# Side-chain swaps in a minibinder against MJ0618

The target is the UPF0235 protein MJ0618 from Methanocaldococcus jannaschii.

Target sequence: MIEKIIKESREGVLIDIDVQANAKKNEIVGINEWRKRLSIKIKAPATEGKANKEIIKFFKEIFKKDVEIVSGKLNPQKTVLIGDIKKDEVIEILKRYL

Starting sequence of the 76-residue helical minibinder: SRYERAERILRREIRRLQRRFGVPDEEYRRIFNEALYEFLNWAYVLGDQMTDDEIIKEFVDTTIKALREYWRDRYQ

Co-folded model of the target and the binder:
């Protein structure tokens, strides 16, 4: 199922996510199978880009790579790019949290 | 309210898909309730930036697109 929520690109790996802001802690909740998105909770409010900054920090801690949000900056459904990494490595790392 | 309007539209559109693919009622109810709960998060996140109509349209469009693909793969 992890293969359905990620896509390899020239710059790294794209991950489709679904974000709940204002959580008590940052966490990977699981995979929403019908939306094909990684469900996450983020401990920052959705306003003024605070959730986006926390998302980038969270994924940088997990993957130890540069991270950017490439789509959905204003929307709970986002896509993040994890730089300089291969699809198989992302799958292996995500398995630790799922 | 916008929640009642979203609920009516989601029920109508998800029921249409349910009938098209022959999805069991139990799965319909689970997914419909999940979508309603998710709409609360969308309304919270987007409420200061978009109109009710825009939020509802975007949420319903993305939800129906995702469900159509998922149910096609499972029930067709």
């Amino acid at each position: 199922m992890i293969e359905k929520i990620i896509k390899e690109s020239r710059e790294g790996v794209l991950i489709d996510i679904d974000v709940q802001a204002n959580a008590k802690k940052n966490e990977i909740v699981g995979i929403n199978e019908w939306r094909k998105r990684l469900s996450i909770k983020i401990k920052a409010p959705a306003t003024e880009g605070k959730a986006n900054k926390e998302i980038i920090k969270f994924f940088k801690e997990i993957f130890k790579k540069d991270v950017e949000i490439v789509s959905g900056k204003l929307n709970p459904q986002k896509t993040v790019l994890i730089g300089d990494i291969k699809k198989d490595e992302v799958i292996e790392i995500l398995k630790r949290y799922l | 309210s916008r929640y009642e309007r979203a609920e009516r539209i989601l029920r109508r559109e998800i029921r249409r898909l349910q009938r098209r693919f022959g999805v069991p009622d139990e799965e319909y109810r689970r997914i419909f309730n999940e979508a309603l709960y998710e709409f609360l998060n969308w309304a919270y996140v987007l409420g200061d930036q978009m109109t009710d109509d825009e939020i509802i349209k975007e949420f319903v469009d993305t939800t129906i697109k995702a469900l159509r693909e998922y149910w096609r793969d499972r029930y067709q």

The site spans strands and loops of the target, mainly Asp18 to Asn22, Asn32 to Lys36, Pro45 and Ala46, and Leu74 to Gln77. Binder helices 2 and 3 face this surface. Every structure and effect on binding described here comes from computation, not experiment. Each round compares a swap with the parent sequence, meaning the best design up to that point.

## Round 1: p.Trp42His

Given p.Trp42His, the variant is expected to fall short of the parent sequence in binding the target. The tryptophan, in helix 2, rests against target Asn75, Pro76 and Gln77. Histidine loses Asn75, suggesting that its smaller ring covers this patch less well. A new hydrogen bond from binder Glu58 to target Asn75 does not compensate, and Trp42 stays.

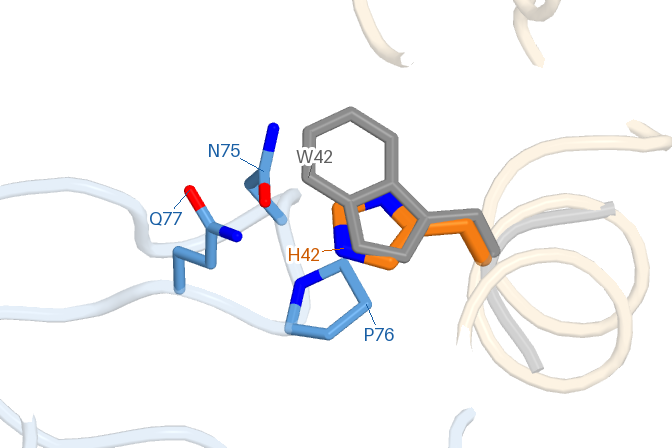
The p.Trp42His swap, with the old side chain in gray, the new one in orange, and target Asn75, Pro76 and Gln77 in blue. Here and below, any dashes link polar atoms that lie close in one sampled model; the text goes by what most predictions agree on, which may be fewer bonds.

## Round 2: p.Trp42Met

Once p.Trp42Met is made, the predicted interaction is severely undermined. Methionine retains only target Gln77. Binder Asn41 also loses its hydrogen bond to the backbone of target Val19, and binder Tyr44 parts from target Asn22. Both replacements point to a need for a broad aromatic surface, and the tryptophan is kept.

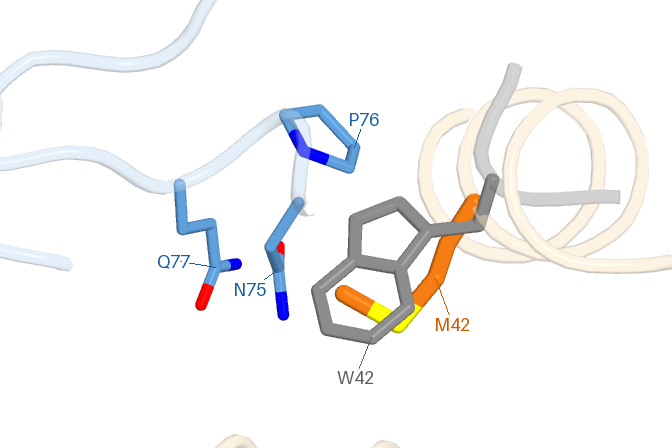
The p.Trp42Met swap beside target Asn75, Pro76 and Gln77.

## Round 3: p.Thr62Asp

In this model, p.Thr62Asp appears to leave the binder no better or worse at binding. The threonine, in helix 3, only grazes target Arg35 and Gln77, whereas aspartate forms a salt bridge with the former and a hydrogen bond with the latter. The cost of stripping water from a carboxylate may offset these bonds. The swap is not adopted.

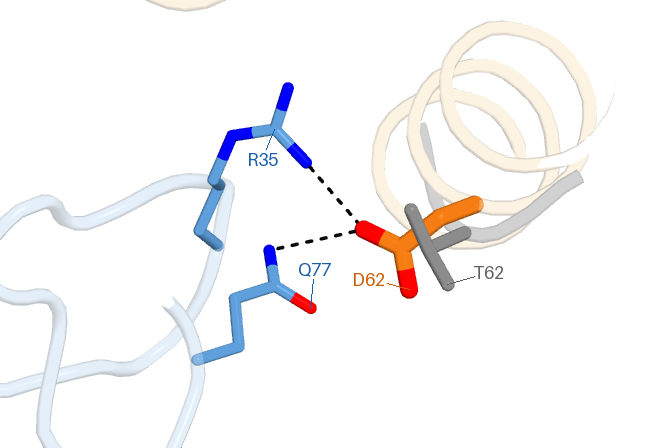
The p.Thr62Asp swap with target Arg35 and Gln77.

## Round 4: p.Tyr70Met

In comparison to the parent sequence, the binder carrying p.Tyr70Met shows a large loss of predicted affinity. The tyrosine, in helix 3, lies against target Glu33 and Trp34, but methionine reaches only Trp34. A flexible chain is probably a poor substitute for the flat ring, even though binder Asn41 gains contact with target Gln20. Tyr70 remains.

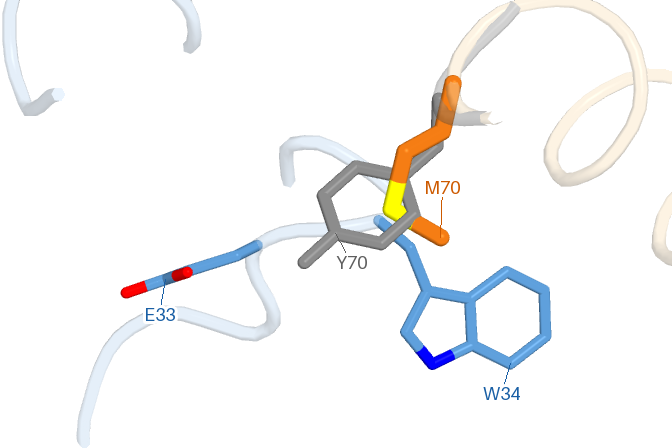
The p.Tyr70Met swap beside target Glu33 and Trp34.

## Round 5: p.Glu34Tyr

Given p.Glu34Tyr, the variant is expected to roughly equal the parent sequence in binding. The glutamate, in helix 2, hydrogen-bonds to target Asn32 and Trp34, while tyrosine merely brushes target Asn32 and Ser39. Binder Tyr44 also loses its hydrogen bond to target Asn22, and binder Tyr70 its contact with target Glu33, while binder Asn41 meets target Gln20. The glutamate's bonds seem dispensable, but the swap offers no advantage and is dropped.

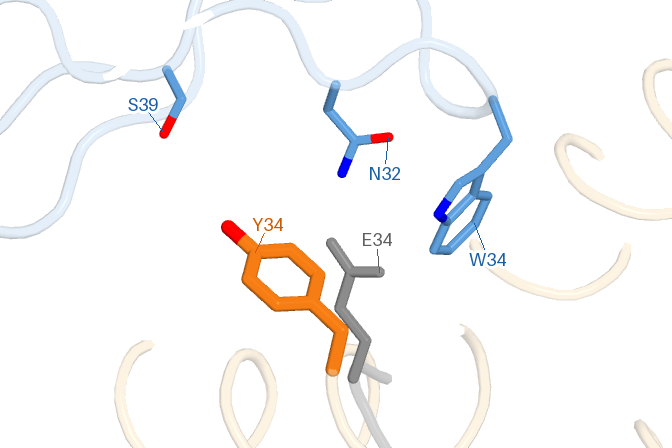
The p.Glu34Tyr swap with target Asn32, Trp34 and Ser39.

## Round 6: p.Arg2Met

Once p.Arg2Met is made, the computed interaction is strengthened. The position lies in helix 1, where neither arginine nor methionine makes lasting contact with the target, so the contacts do not explain the gain. This variant becomes the parent sequence.

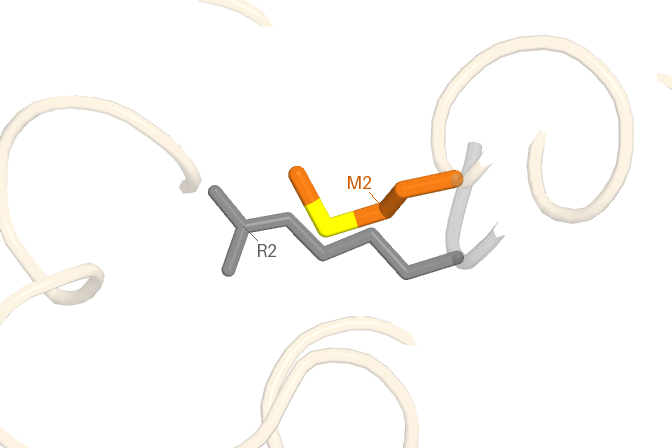
The p.Arg2Met swap, with no target residue near enough to be drawn.

## Round 7: p.Thr62Val

In this model, p.Thr62Val appears to leave the binder better at binding the target. Valine replaces the threonine hydroxyl with a methyl group and likewise only skims target Arg35 and Gln77. Elsewhere, binder Glu34 makes a hydrogen bond to target Asn32 that the current parent sequence lacks, so the benefit may be indirect. Val62 is carried forward with Met2.

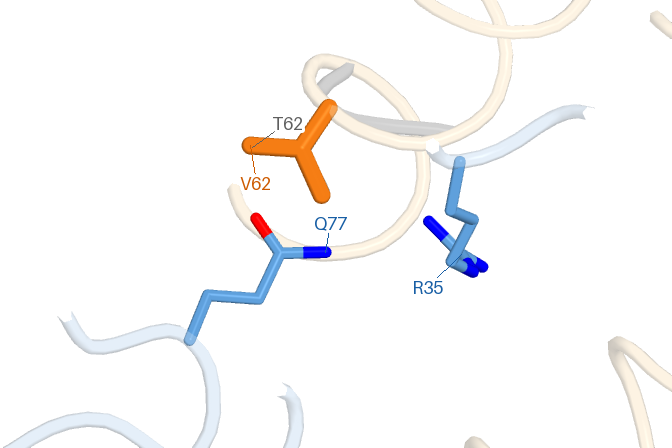
The p.Thr62Val swap near target Arg35 and Gln77.

## Round 8: p.Val45Asp

Compared with the parent sequence, the binder carrying p.Val45Asp shows a steep loss of modelled affinity. Both side chains extend from helix 2 to meet target Ala46 and Pro76, but these nonpolar neighbors probably accommodate a charge poorly. Hydrogen bonds also disappear between binder Glu34 and target Asn32, and between binder Asn41 and the backbone of target Val19. Val45 is retained.

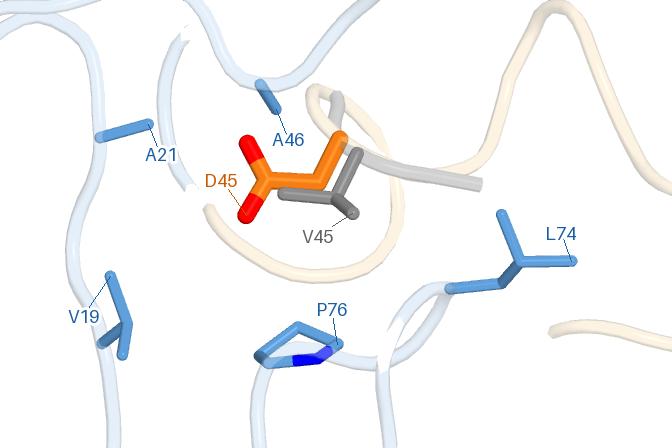
The p.Val45Asp swap among target Val19, Ala21, Ala46, Leu74 and Pro76.

## Round 9: p.Val62Glu

Given p.Val62Glu, the variant is expected to bind about as well as the parent sequence. Glutamate, like valine, has only marginal contact with target Arg35 and Gln77. Binder Leu46 gains contact with target Pro76, and binder Glu69 a salt bridge with target Lys36. Meanwhile, binder Glu34 loses its bond to target Asn32, and binder Trp42 its contact with target Asn75. Since a charged residue serves equally well, hydrophobicity alone is unlikely to explain valine's earlier gain. Val62 stays.

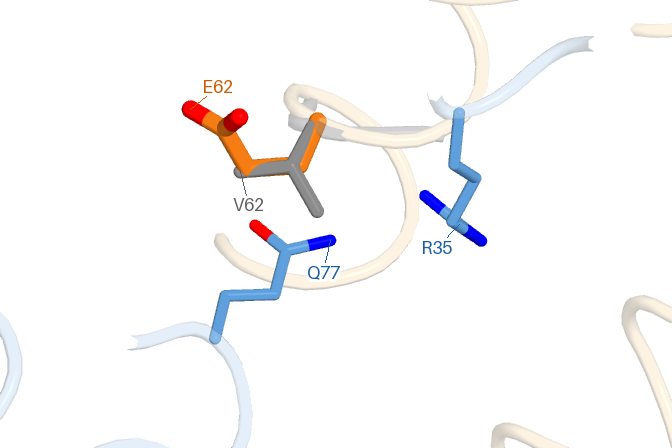
The p.Val62Glu swap near target Arg35 and Gln77.

## Round 10: p.Ala66Asp

Once p.Ala66Asp is made, the predicted interaction is slightly strengthened. The alanine, in helix 3, touches target Trp34. Aspartate keeps that contact and also lies against target Arg35, forming a salt bridge. The benefit may be tempered by lost links from binder Glu34 to target Asn32 and from binder Trp42 to target Asn75. Asp66 joins the parent sequence.

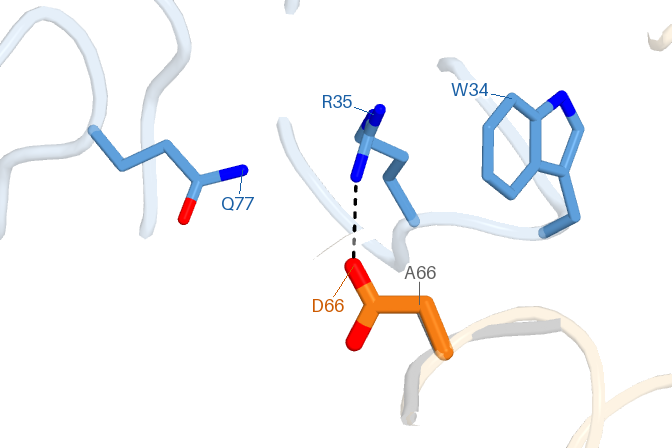
The p.Ala66Asp swap with target Trp34, Arg35 and Gln77.

## Round 11: p.Glu34Tyr

In this model, p.Glu34Tyr appears to leave binding by the updated parent sequence essentially unchanged. The swap trades a hydrogen bond with target Trp34 for one with target Ser39. Binder Asn41 gains a bond to the backbone of target Ala21, while binder Glu38 loses one to target Asn32. These exchanges plausibly cancel, and the binder keeps Glu34.

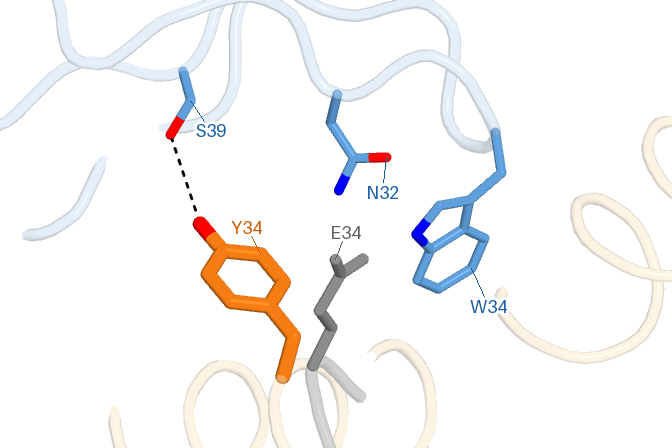
The p.Glu34Tyr swap beside target Asn32, Trp34 and Ser39.

## Round 12: p.Asp66Asn

In comparison to the parent sequence, the binder carrying p.Asp66Asn shows a loss of computed affinity. Asparagine still lies against target Trp34 and Arg35, but a hydrogen bond replaces the salt bridge. Because the side chains are similar in size, the result suggests that the negative charge matters here. Asp66 is kept.

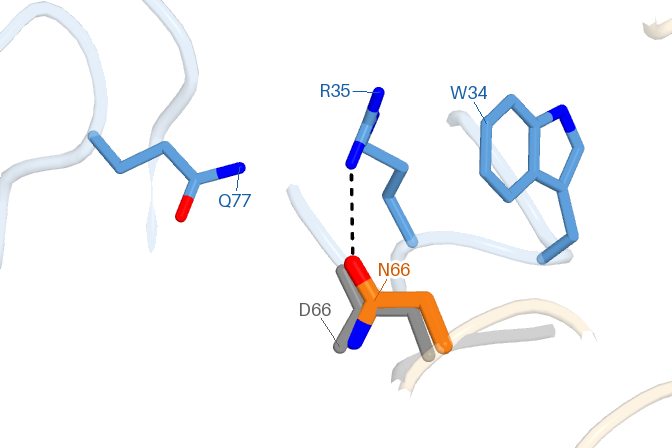
The p.Asp66Asn swap with target Trp34, Arg35 and Gln77.

## Round 13: p.Leu67Tyr

Given p.Leu67Tyr, the variant is expected to fall far short of the parent sequence in binding. Either side chain meets target Trp34 from helix 3, but contacts along helix 2 change. Although some are gained, binder Tyr37 and Asn41 lose their links to target Gln20, and binder Val45 leaves target Ala46. The bulkier ring may shift how the binder sits. Leu67 remains.

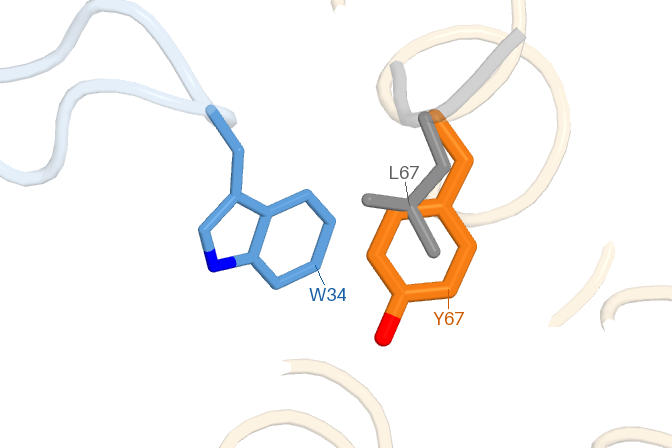
The p.Leu67Tyr swap beside target Trp34.

## Round 14: p.Tyr70Met

Once p.Tyr70Met is made in the current parent sequence, the modelled interaction is again greatly undermined. Contact with target Glu33 is lost as before. New contacts from binder Glu34 to target Asn32 and Trp34, and from binder Trp42 to target Asn75, do not make up for it. The repeated result supports a role for the ring, and Tyr70 stays.

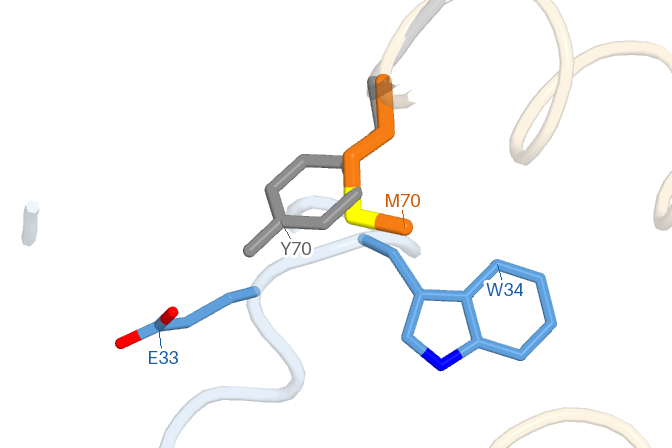
The p.Tyr70Met swap with target Glu33 and Trp34.

## Final design: p.Arg2Met + p.Thr62Val + p.Ala66Asp

The best design is the variant from round 10. It is predicted to bind far better than the starting design, and its interface is modelled with confidence.

Final sequence: SMYERAERILRREIRRLQRRFGVPDEEYRRIFNEALYEFLNWAYVLGDQMTDDEIIKEFVDVTIKDLREYWRDRYQ

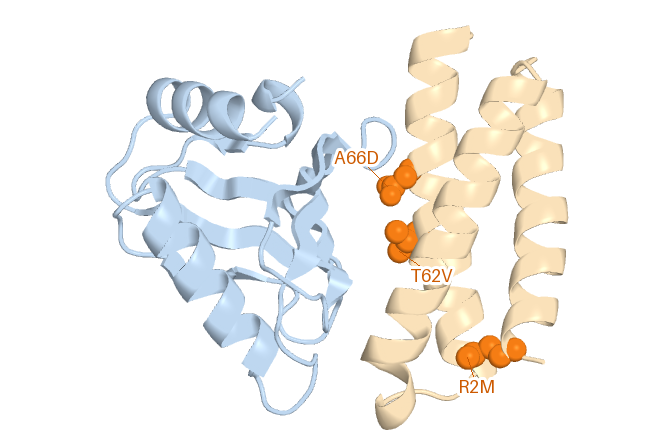
The whole final complex, with the target in pale blue, the binder in pale orange, and the side chains from p.Arg2Met + p.Thr62Val + p.Ala66Asp as orange spheres.

## What the target wants from a binder

The predictions favor a binder that surrounds target Trp34, here with Ile31, Thr63, Asp66, Leu67 and Tyr70, and offers target Arg35 acidic partners, here Glu38 and Asp66. Near target Pro76, they favor a large aromatic side chain at binder position 42 and a compact nonpolar one at 45. Binder Tyr37, Asn41 and Tyr44 engage target Val19, Gln20 and Asn22 between them, although, like binder positions 31, 38 and 63, they are not tested by swaps.

Binder position 34 accepts glutamate or tyrosine. Methionine at 2 and valine at 62 are favored without a clear explanation from their own contacts, and glutamate does about as well at 62. The predictions argue against a smaller side chain at 42, aspartate at 45, removing the charge at 66, a bulky ring at 67 and losing the ring at 70.